The target is the mechanosensitive ion channel of Pikeienuella piscinae.

Target sequence: MPFSSMGTVQNHSRDWVKIKFTFHVPVETDVEKVRKLVKRVGVELLEDPELEGKFIEPMKSQGAVAIKGQSFEIGVKYMCKPGQQFTIRRKAYAALQQAFRNNGIELHRPSITLDSGDPLGVAPG

Starting nanobody, numbered sequentially rather than by an antibody scheme: QVQLVESGGGLVQAGGSLRLSCAASRRTSSISAMAWFRQAPGKEREFVAKINFIIDRTTYGDSVKGRFTISRDKGKNTVYLQMDSLKPEDTAVYYCAARTIYSDGSGLEGFDYWGQGTQVTVSS

Backbone model:
């Protein structure tokens, strides 16, 4: 899994795990709107009874961490109790997807296409 | 900003039902949750029910759980409160409330936008 480095780097005493992940949006996207929406989703996730007591720091956006072709790469982070990161990830992904759809944020899908530096059938946008 | 309009209040006999509606301004699409609160004369405003649009979850106050149901129209910023098995103790002004992705959480339980309220009166 792409998260192995995060657990090793971030928790010497094993009291916490810090998780970072990314997603991509078109370059015409209002990144400030995305940042605020991700933060709000993080706050709303605290009301999920299945996540009660699991967060140490709520999910929030680090903003655009890179520009890759026609996309901004948006960073997201949260901190949680050890062992809870995967349940949080599943719910965070579902909540972000729903929130983006409801608020007109288009996601690019780089996991569907190979990124070779050329546009390879990266269609939708 | 968000403007909220409640409707559906009125007079009903104990044991009866009412359905409240709250429509939010169509000029904002960033609502993350909507809720109902109520206030009886001489009492503090009490949480009734909320629906969190982000996690698609409803939450109820202990005094109404099992009797009231909050719901929403998909694709619209409209919520409903179905109130069944009404008791005289449910008599109050019912307020619709909302928060958005831009809310700073300074309002009551994080709700920054409020309607003017609709009166519900439950007679014996």

Every structure and binding outcome here is a computed prediction, with no measurement behind it.

The binder's Ser32, in CDR1, rests against the target's Arg40 and hydrogen-bonds to Glu44. How would Ser32Glu change engagement with the target? It greatly weakens predicted engagement, and no reliable complex emerges. Glutamate probably crowds the site and repels Glu44.

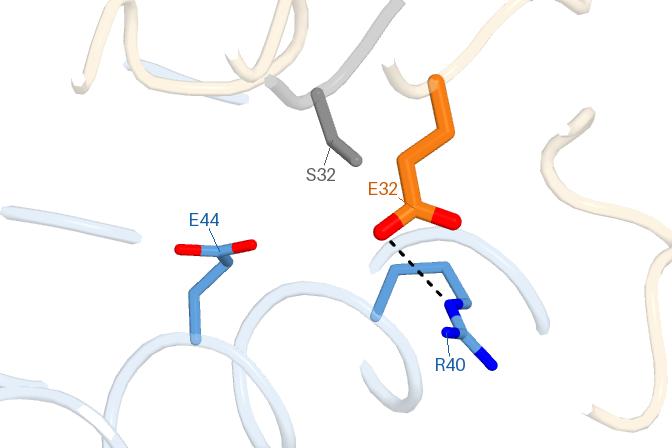
Ser32Glu near Arg40 and Glu44, with the old side chain gray, the new one orange and target residues blue. Only one of the repeated predictions is pictured each time, with dashes for its possible hydrogen bonds; the description keeps to bonds found in a majority of the models.

In CDR2, Asn52 hydrogen-bonds to the target's Glu47 and to both the backbone and side chain of Glu44, while Ile54 lies against Val41 and Glu44. Would Asn52Phe with Ile54Val be a step backward? Yes, predicted binding worsens sharply, leaving the binder's placement uncertain. Phenylalanine cannot supply those hydrogen bonds and valine has less reach, but either mutation could be responsible.

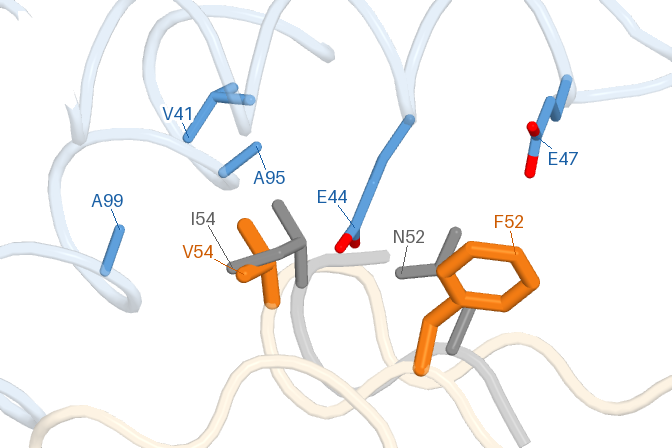
Asn52Phe and Ile54Val with the target's Val41, Glu44 and Glu47.

Arg99, in CDR3, forms salt bridges with the target's Glu44 and Glu47, despite sitting near the positive Arg40. Would ordering Arg99Gln give a better binder? No, a far worse one is predicted, with no dependable binding geometry. Attraction to the glutamates apparently outweighs any repulsion from Arg40.

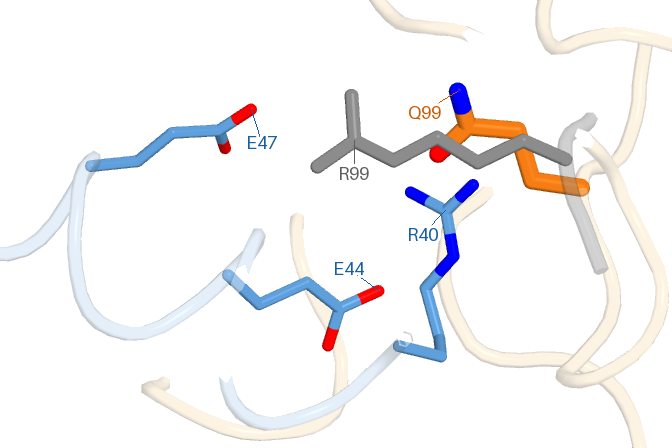
Arg99Gln with the target's Arg40, Glu44 and Glu47.

CDR2's Arg57 pairs with the target's Asp48, touches Pro49 and lies near the like-charged Lys91. Should Arg57Pro, combined with Asn52Leu at the asparagine bonded to Glu44 and Glu47, bind worse than the best design so far? Yes, far worse in the prediction, which finds no convincing complex. Leucine gives up hydrogen bonds and proline may distort the backbone, though this design cannot separate the effects.

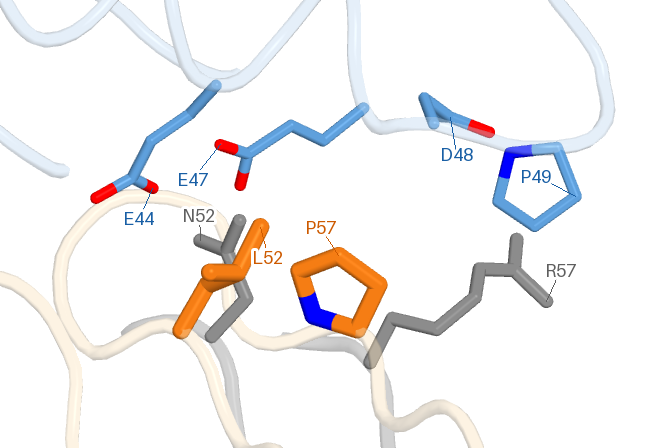
Asn52Leu and Arg57Pro with the target's Glu44, Glu47, Asp48 and Pro49.

Arg57Tyr puts an aromatic ring in place of that same arginine beside Asp48 and Pro49. Is this design at least as good as the best so far? Yes, it is predicted to surpass it, and the mutation is kept. Tyr57 lies against the target's Glu47 and Pro49. Ring packing and relief from Lys91's charge may more than repay the lost salt bridge.

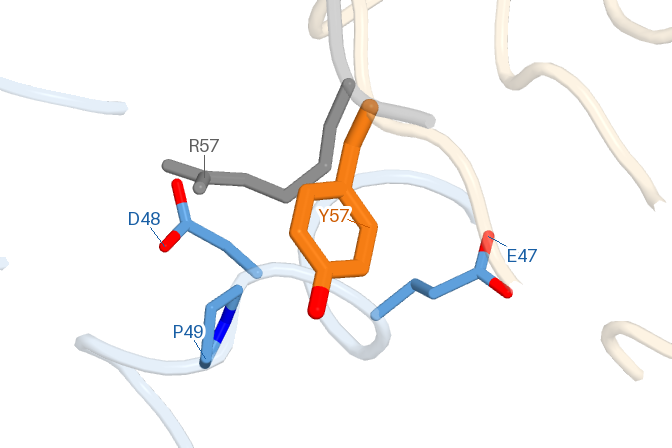
Arg57Tyr with the target's Glu47, Asp48 and Pro49.

CDR3's Leu108 covers the target's Val43, Glu44, Leu46 and Glu47. How does the Leu108Glu design bind compared with the best so far? It is expected to bind more weakly. Glu108 makes no lasting contact, plausibly because a negative charge suits neither the hydrophobic residues nor the glutamates here.

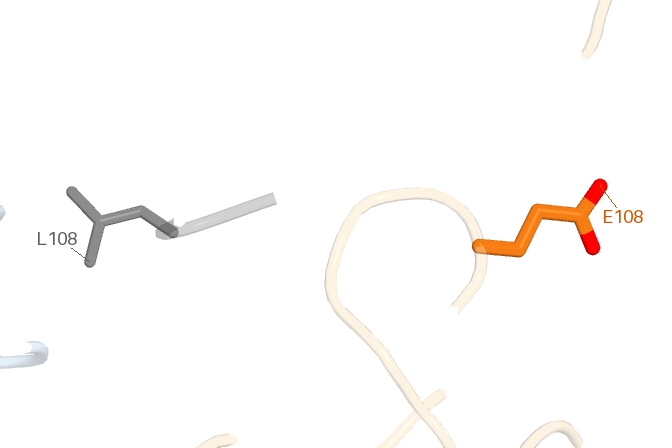
Leu108Glu, with the old binder laid onto the new pose and no target residue close enough to draw.

Gly105, also in CDR3, hydrogen-bonds through its backbone to the target's Arg40. How would Gly105Leu change engagement? It weakens it in the model. Leucine touches Arg40 and Val43, but the backbone bond disappears and the binder's Glu109 comes near the target's Glu47. The loop may have rearranged unfavorably.

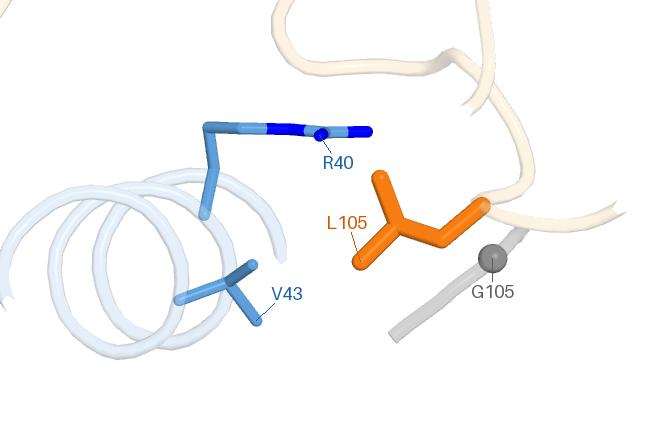
Gly105Leu with the target's Arg40 and Val43.

The binder's Thr59, in CDR2, hydrogen-bonds to the target's Glu47. Would Thr59Val be a step backward? Yes, predicted binding worsens, and Val59 has no steady partner. Valine has nearly threonine's shape, so the missing hydroxyl is the likely cause.

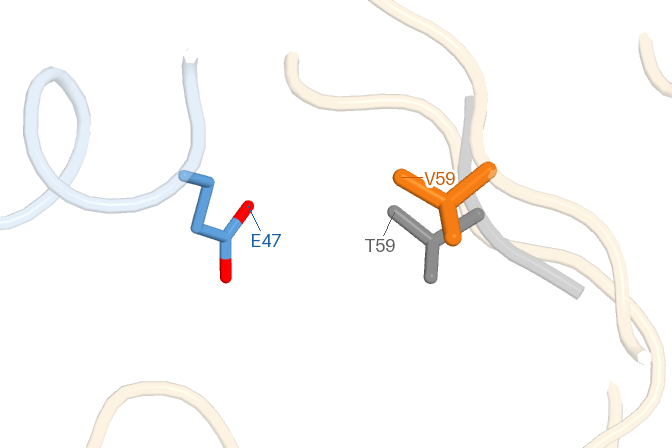
Thr59Val with the target's Glu47.

Leu108Phe enlarges the leucine that covers the target's Val43, Glu44, Leu46 and Glu47. Would ordering it give a better binder? No, a roughly equivalent one is predicted, and leucine stays. Phe108 also lacks lasting contacts, which suggests that Glu108 suffered more from its charge than from lost packing.

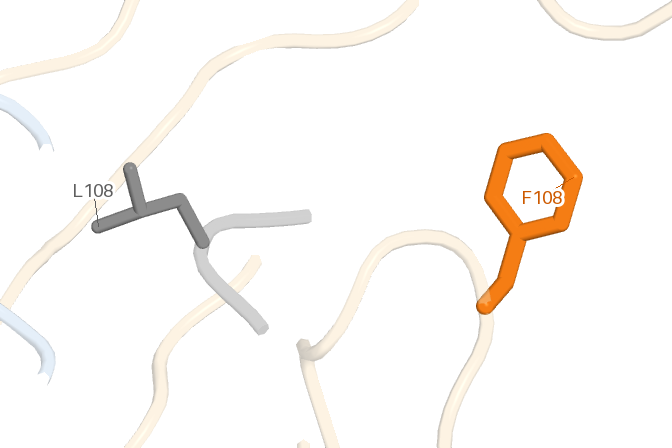
Leu108Phe, with the old binder laid onto the new pose and no target residue near enough to show.

With Tyr57 in place, the binder's Ser32 touches Arg40 and Glu44 and still hydrogen-bonds to the latter. Should Ser32Glu bind worse than the best design so far? Yes, it is expected to be far worse, again without a trustworthy complex. The gain in CDR2 does not seem to make glutamate tolerable here.

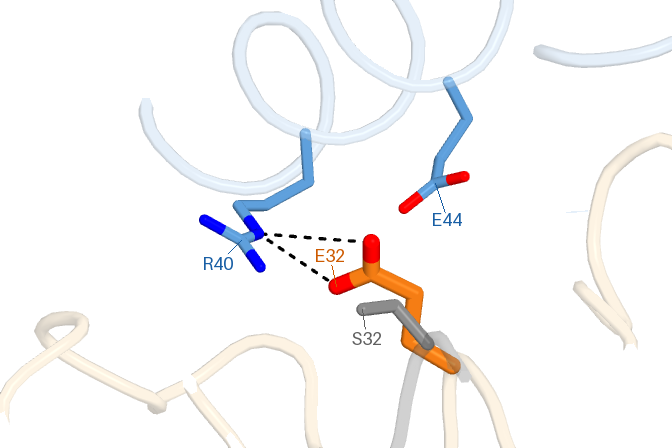
Ser32Glu with the target's Arg40 and Glu44.

Ser32Lys brings the opposite charge to that serine's place beside Arg40 and Glu44. Does it at least match the best design so far? No, it falls far short in the prediction, and its placement is unresolved. Since both charges fail, the site probably needs serine's small size or its hydroxyl.

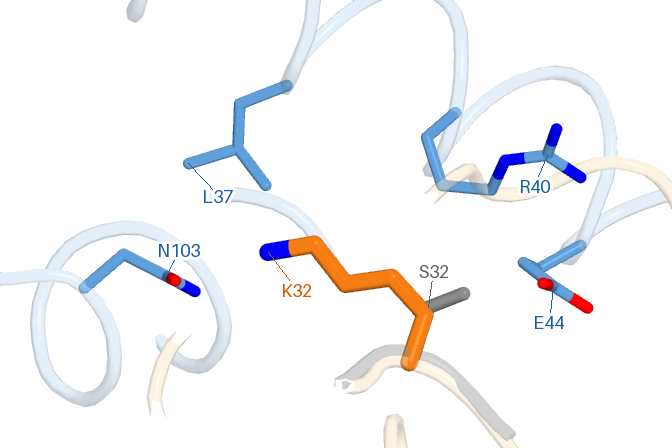
Ser32Lys, laid onto the earlier design's pose, with the target's Leu37, Arg40, Glu44 and Asn103.

In CDR3, Tyr102 leans on the target's Lys36, while Asp104 has no regular partner. How does a design with Tyr102Glu and Asp104Glu compare with the best so far? It is predicted to bind more tightly, and both mutations carry forward. Glu102 forms a salt bridge with Lys36, Glu104 grazes Arg40, and the binder's Arg99 gains packing against Arg40. Acidic side chains plausibly suit this basic stretch of helix, though neither mutation is tested alone.

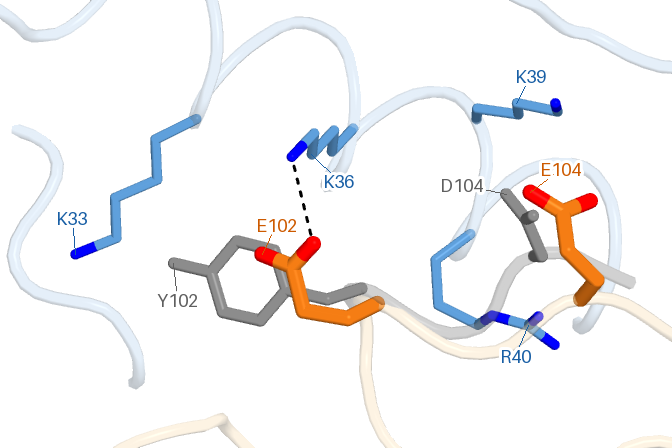
Tyr102Glu and Asp104Glu with the target's Lys33, Lys36, Lys39 and Arg40.

In this design, the binder's Gly105 retains its backbone hydrogen bond to Arg40. How would Gly105Arg change engagement? It greatly weakens computed engagement. The backbone bond survives, but Arg99 stops packing against Arg40. These contacts hardly explain so large a drop; added positive charge near Arg40 may contribute.

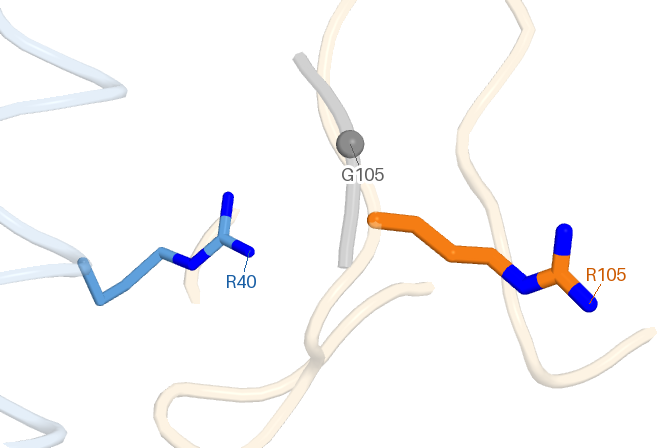
Gly105Arg with the target's Arg40.

Now that Glu102 and Glu104 are present, would Gly105Leu, at the same glycine bonded to Arg40, be a step backward? No, the prediction is more like standing still, and glycine stays. Arg99 again loses its packing on Arg40, but Leu105 keeps the backbone bond this time. Leucine's cost appears to depend on the surrounding loop.

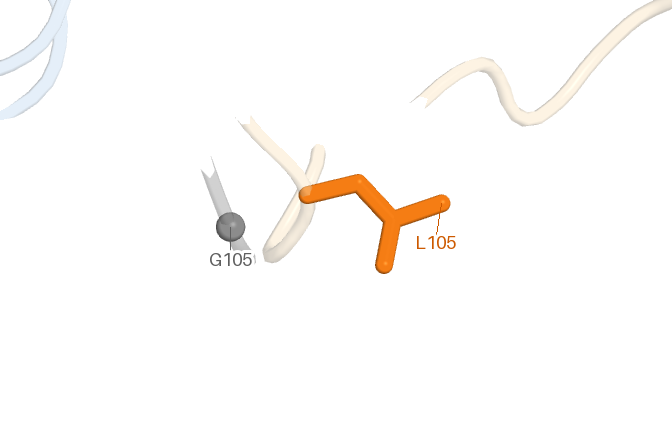
Gly105Leu, with no target residue close enough to draw.

CDR3's Ser103 also hydrogen-bonds to the target's Arg40 through its backbone. Would ordering Ser103Tyr give a better binder? Yes, a better one is predicted, and it becomes the best design so far. Tyr103 keeps the bond and adds packing against Arg40, while Arg99 loses its own. The binder's Tyr57 gains contact with Glu47, and Leu108 with Val43 and Leu46. An aromatic ring pairs well with arginine and may help seat the loop.

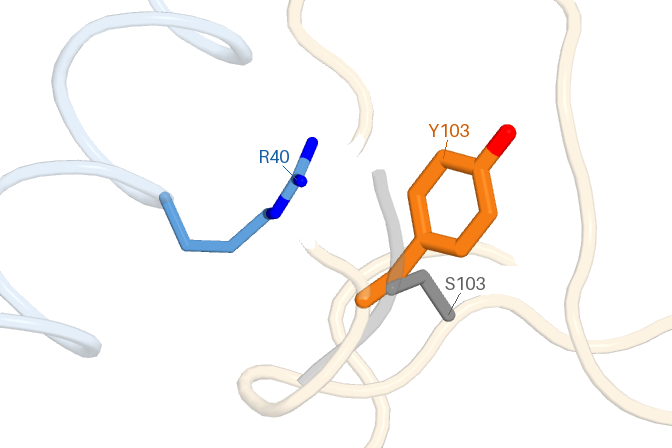
Ser103Tyr with the target's Arg40.

The binder's Asn52 still hydrogen-bonds to Glu44 and Glu47. Should Asn52Leu alone bind worse than the best design so far? Yes, far worse according to the model. Leucine touches both glutamates but bonds to neither. The binder's Ile54 picks up contacts with Arg40, Glu44 and Ala95, while Ser32 loses Glu44 and Ile55 loses Leu45. Asparagine's hydrogen bonds seem to position its neighbors as well.

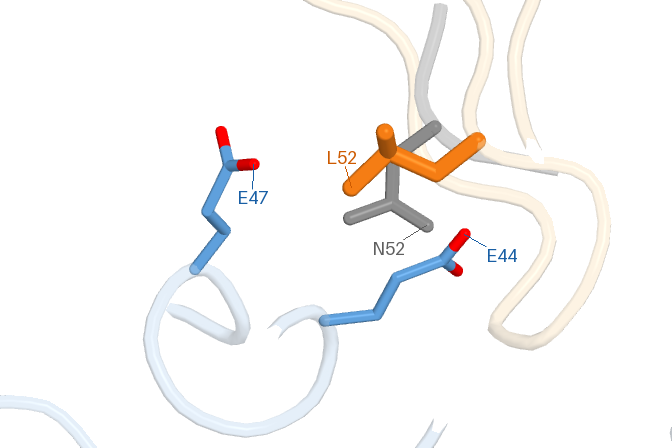
Asn52Leu with the target's Glu44 and Glu47.

The binder's Ile54 sits against the target's Val41 and Glu44. Is Ile54Lys at least as good as the best design so far? No, it is predicted to fall far short. The binder shifts, and Lys54 only brushes Gln98. Arg99 gains a salt bridge to Glu47, but Ser30 loses its hydrogen bond to the target's Asn103, and Ser32 its packing against Arg40 and Glu44. A charged side chain probably cannot replace the hydrophobic fit against Val41.

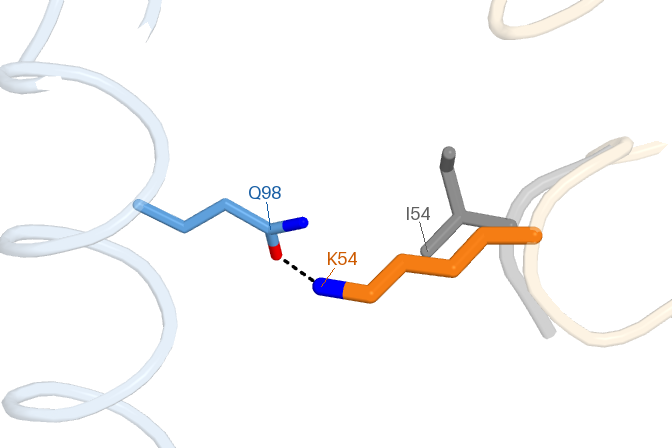
Ile54Lys near the target's Gln98, with the old binder laid onto the new pose.

The best design overall carries Arg57Tyr, Tyr102Glu, Ser103Tyr and Asp104Glu. It is predicted to bind far better than the starting nanobody, with a confidently modelled interface.

Final sequence: QVQLVESGGGLVQAGGSLRLSCAASRRTSSISAMAWFRQAPGKEREFVAKINFIIDYTTYGDSVKGRFTISRDKGKNTVYLQMDSLKPEDTAVYYCAARTIEYEGSGLEGFDYWGQGTQVTVSS

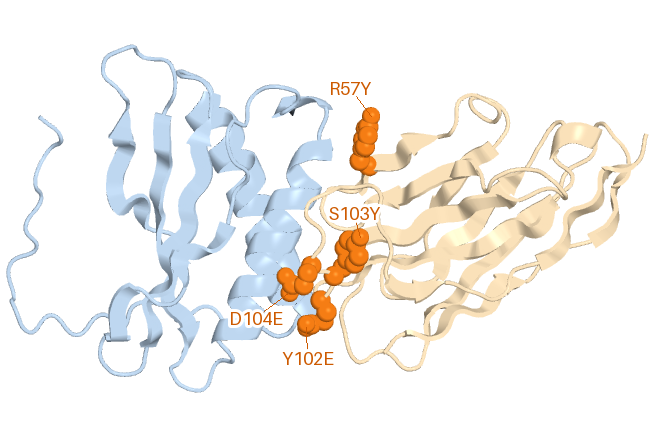
The final complex, with the target pale blue, the binder pale orange and side chains that differ from the start as orange spheres.

The predictions favor a binder that follows the target's helix from Lys36 to Glu47 and matches its changing charge. Around Glu44 and Glu47, they favor a small hydroxyl at binder position 32, asparagine's hydrogen bonds at 52, threonine at 59 and positive charge at 99. Hydrophobic Ile54 suits Val41, and an aromatic ring at 57 suits Pro49. Lys50, Ile55 and Ile101 also contribute contacts, but are never varied.

Toward the target's Lys36 and Arg40, the predictions favor the binder's Glu102 and Glu104 taken together, tyrosine at 103, and backbone hydrogen bonds from 103 and 105. They argue against long charged side chains at 32, hydrophobic replacements at 52 or 59, lysine at 54, glutamine at 99, arginine at 105 and glutamate at 108.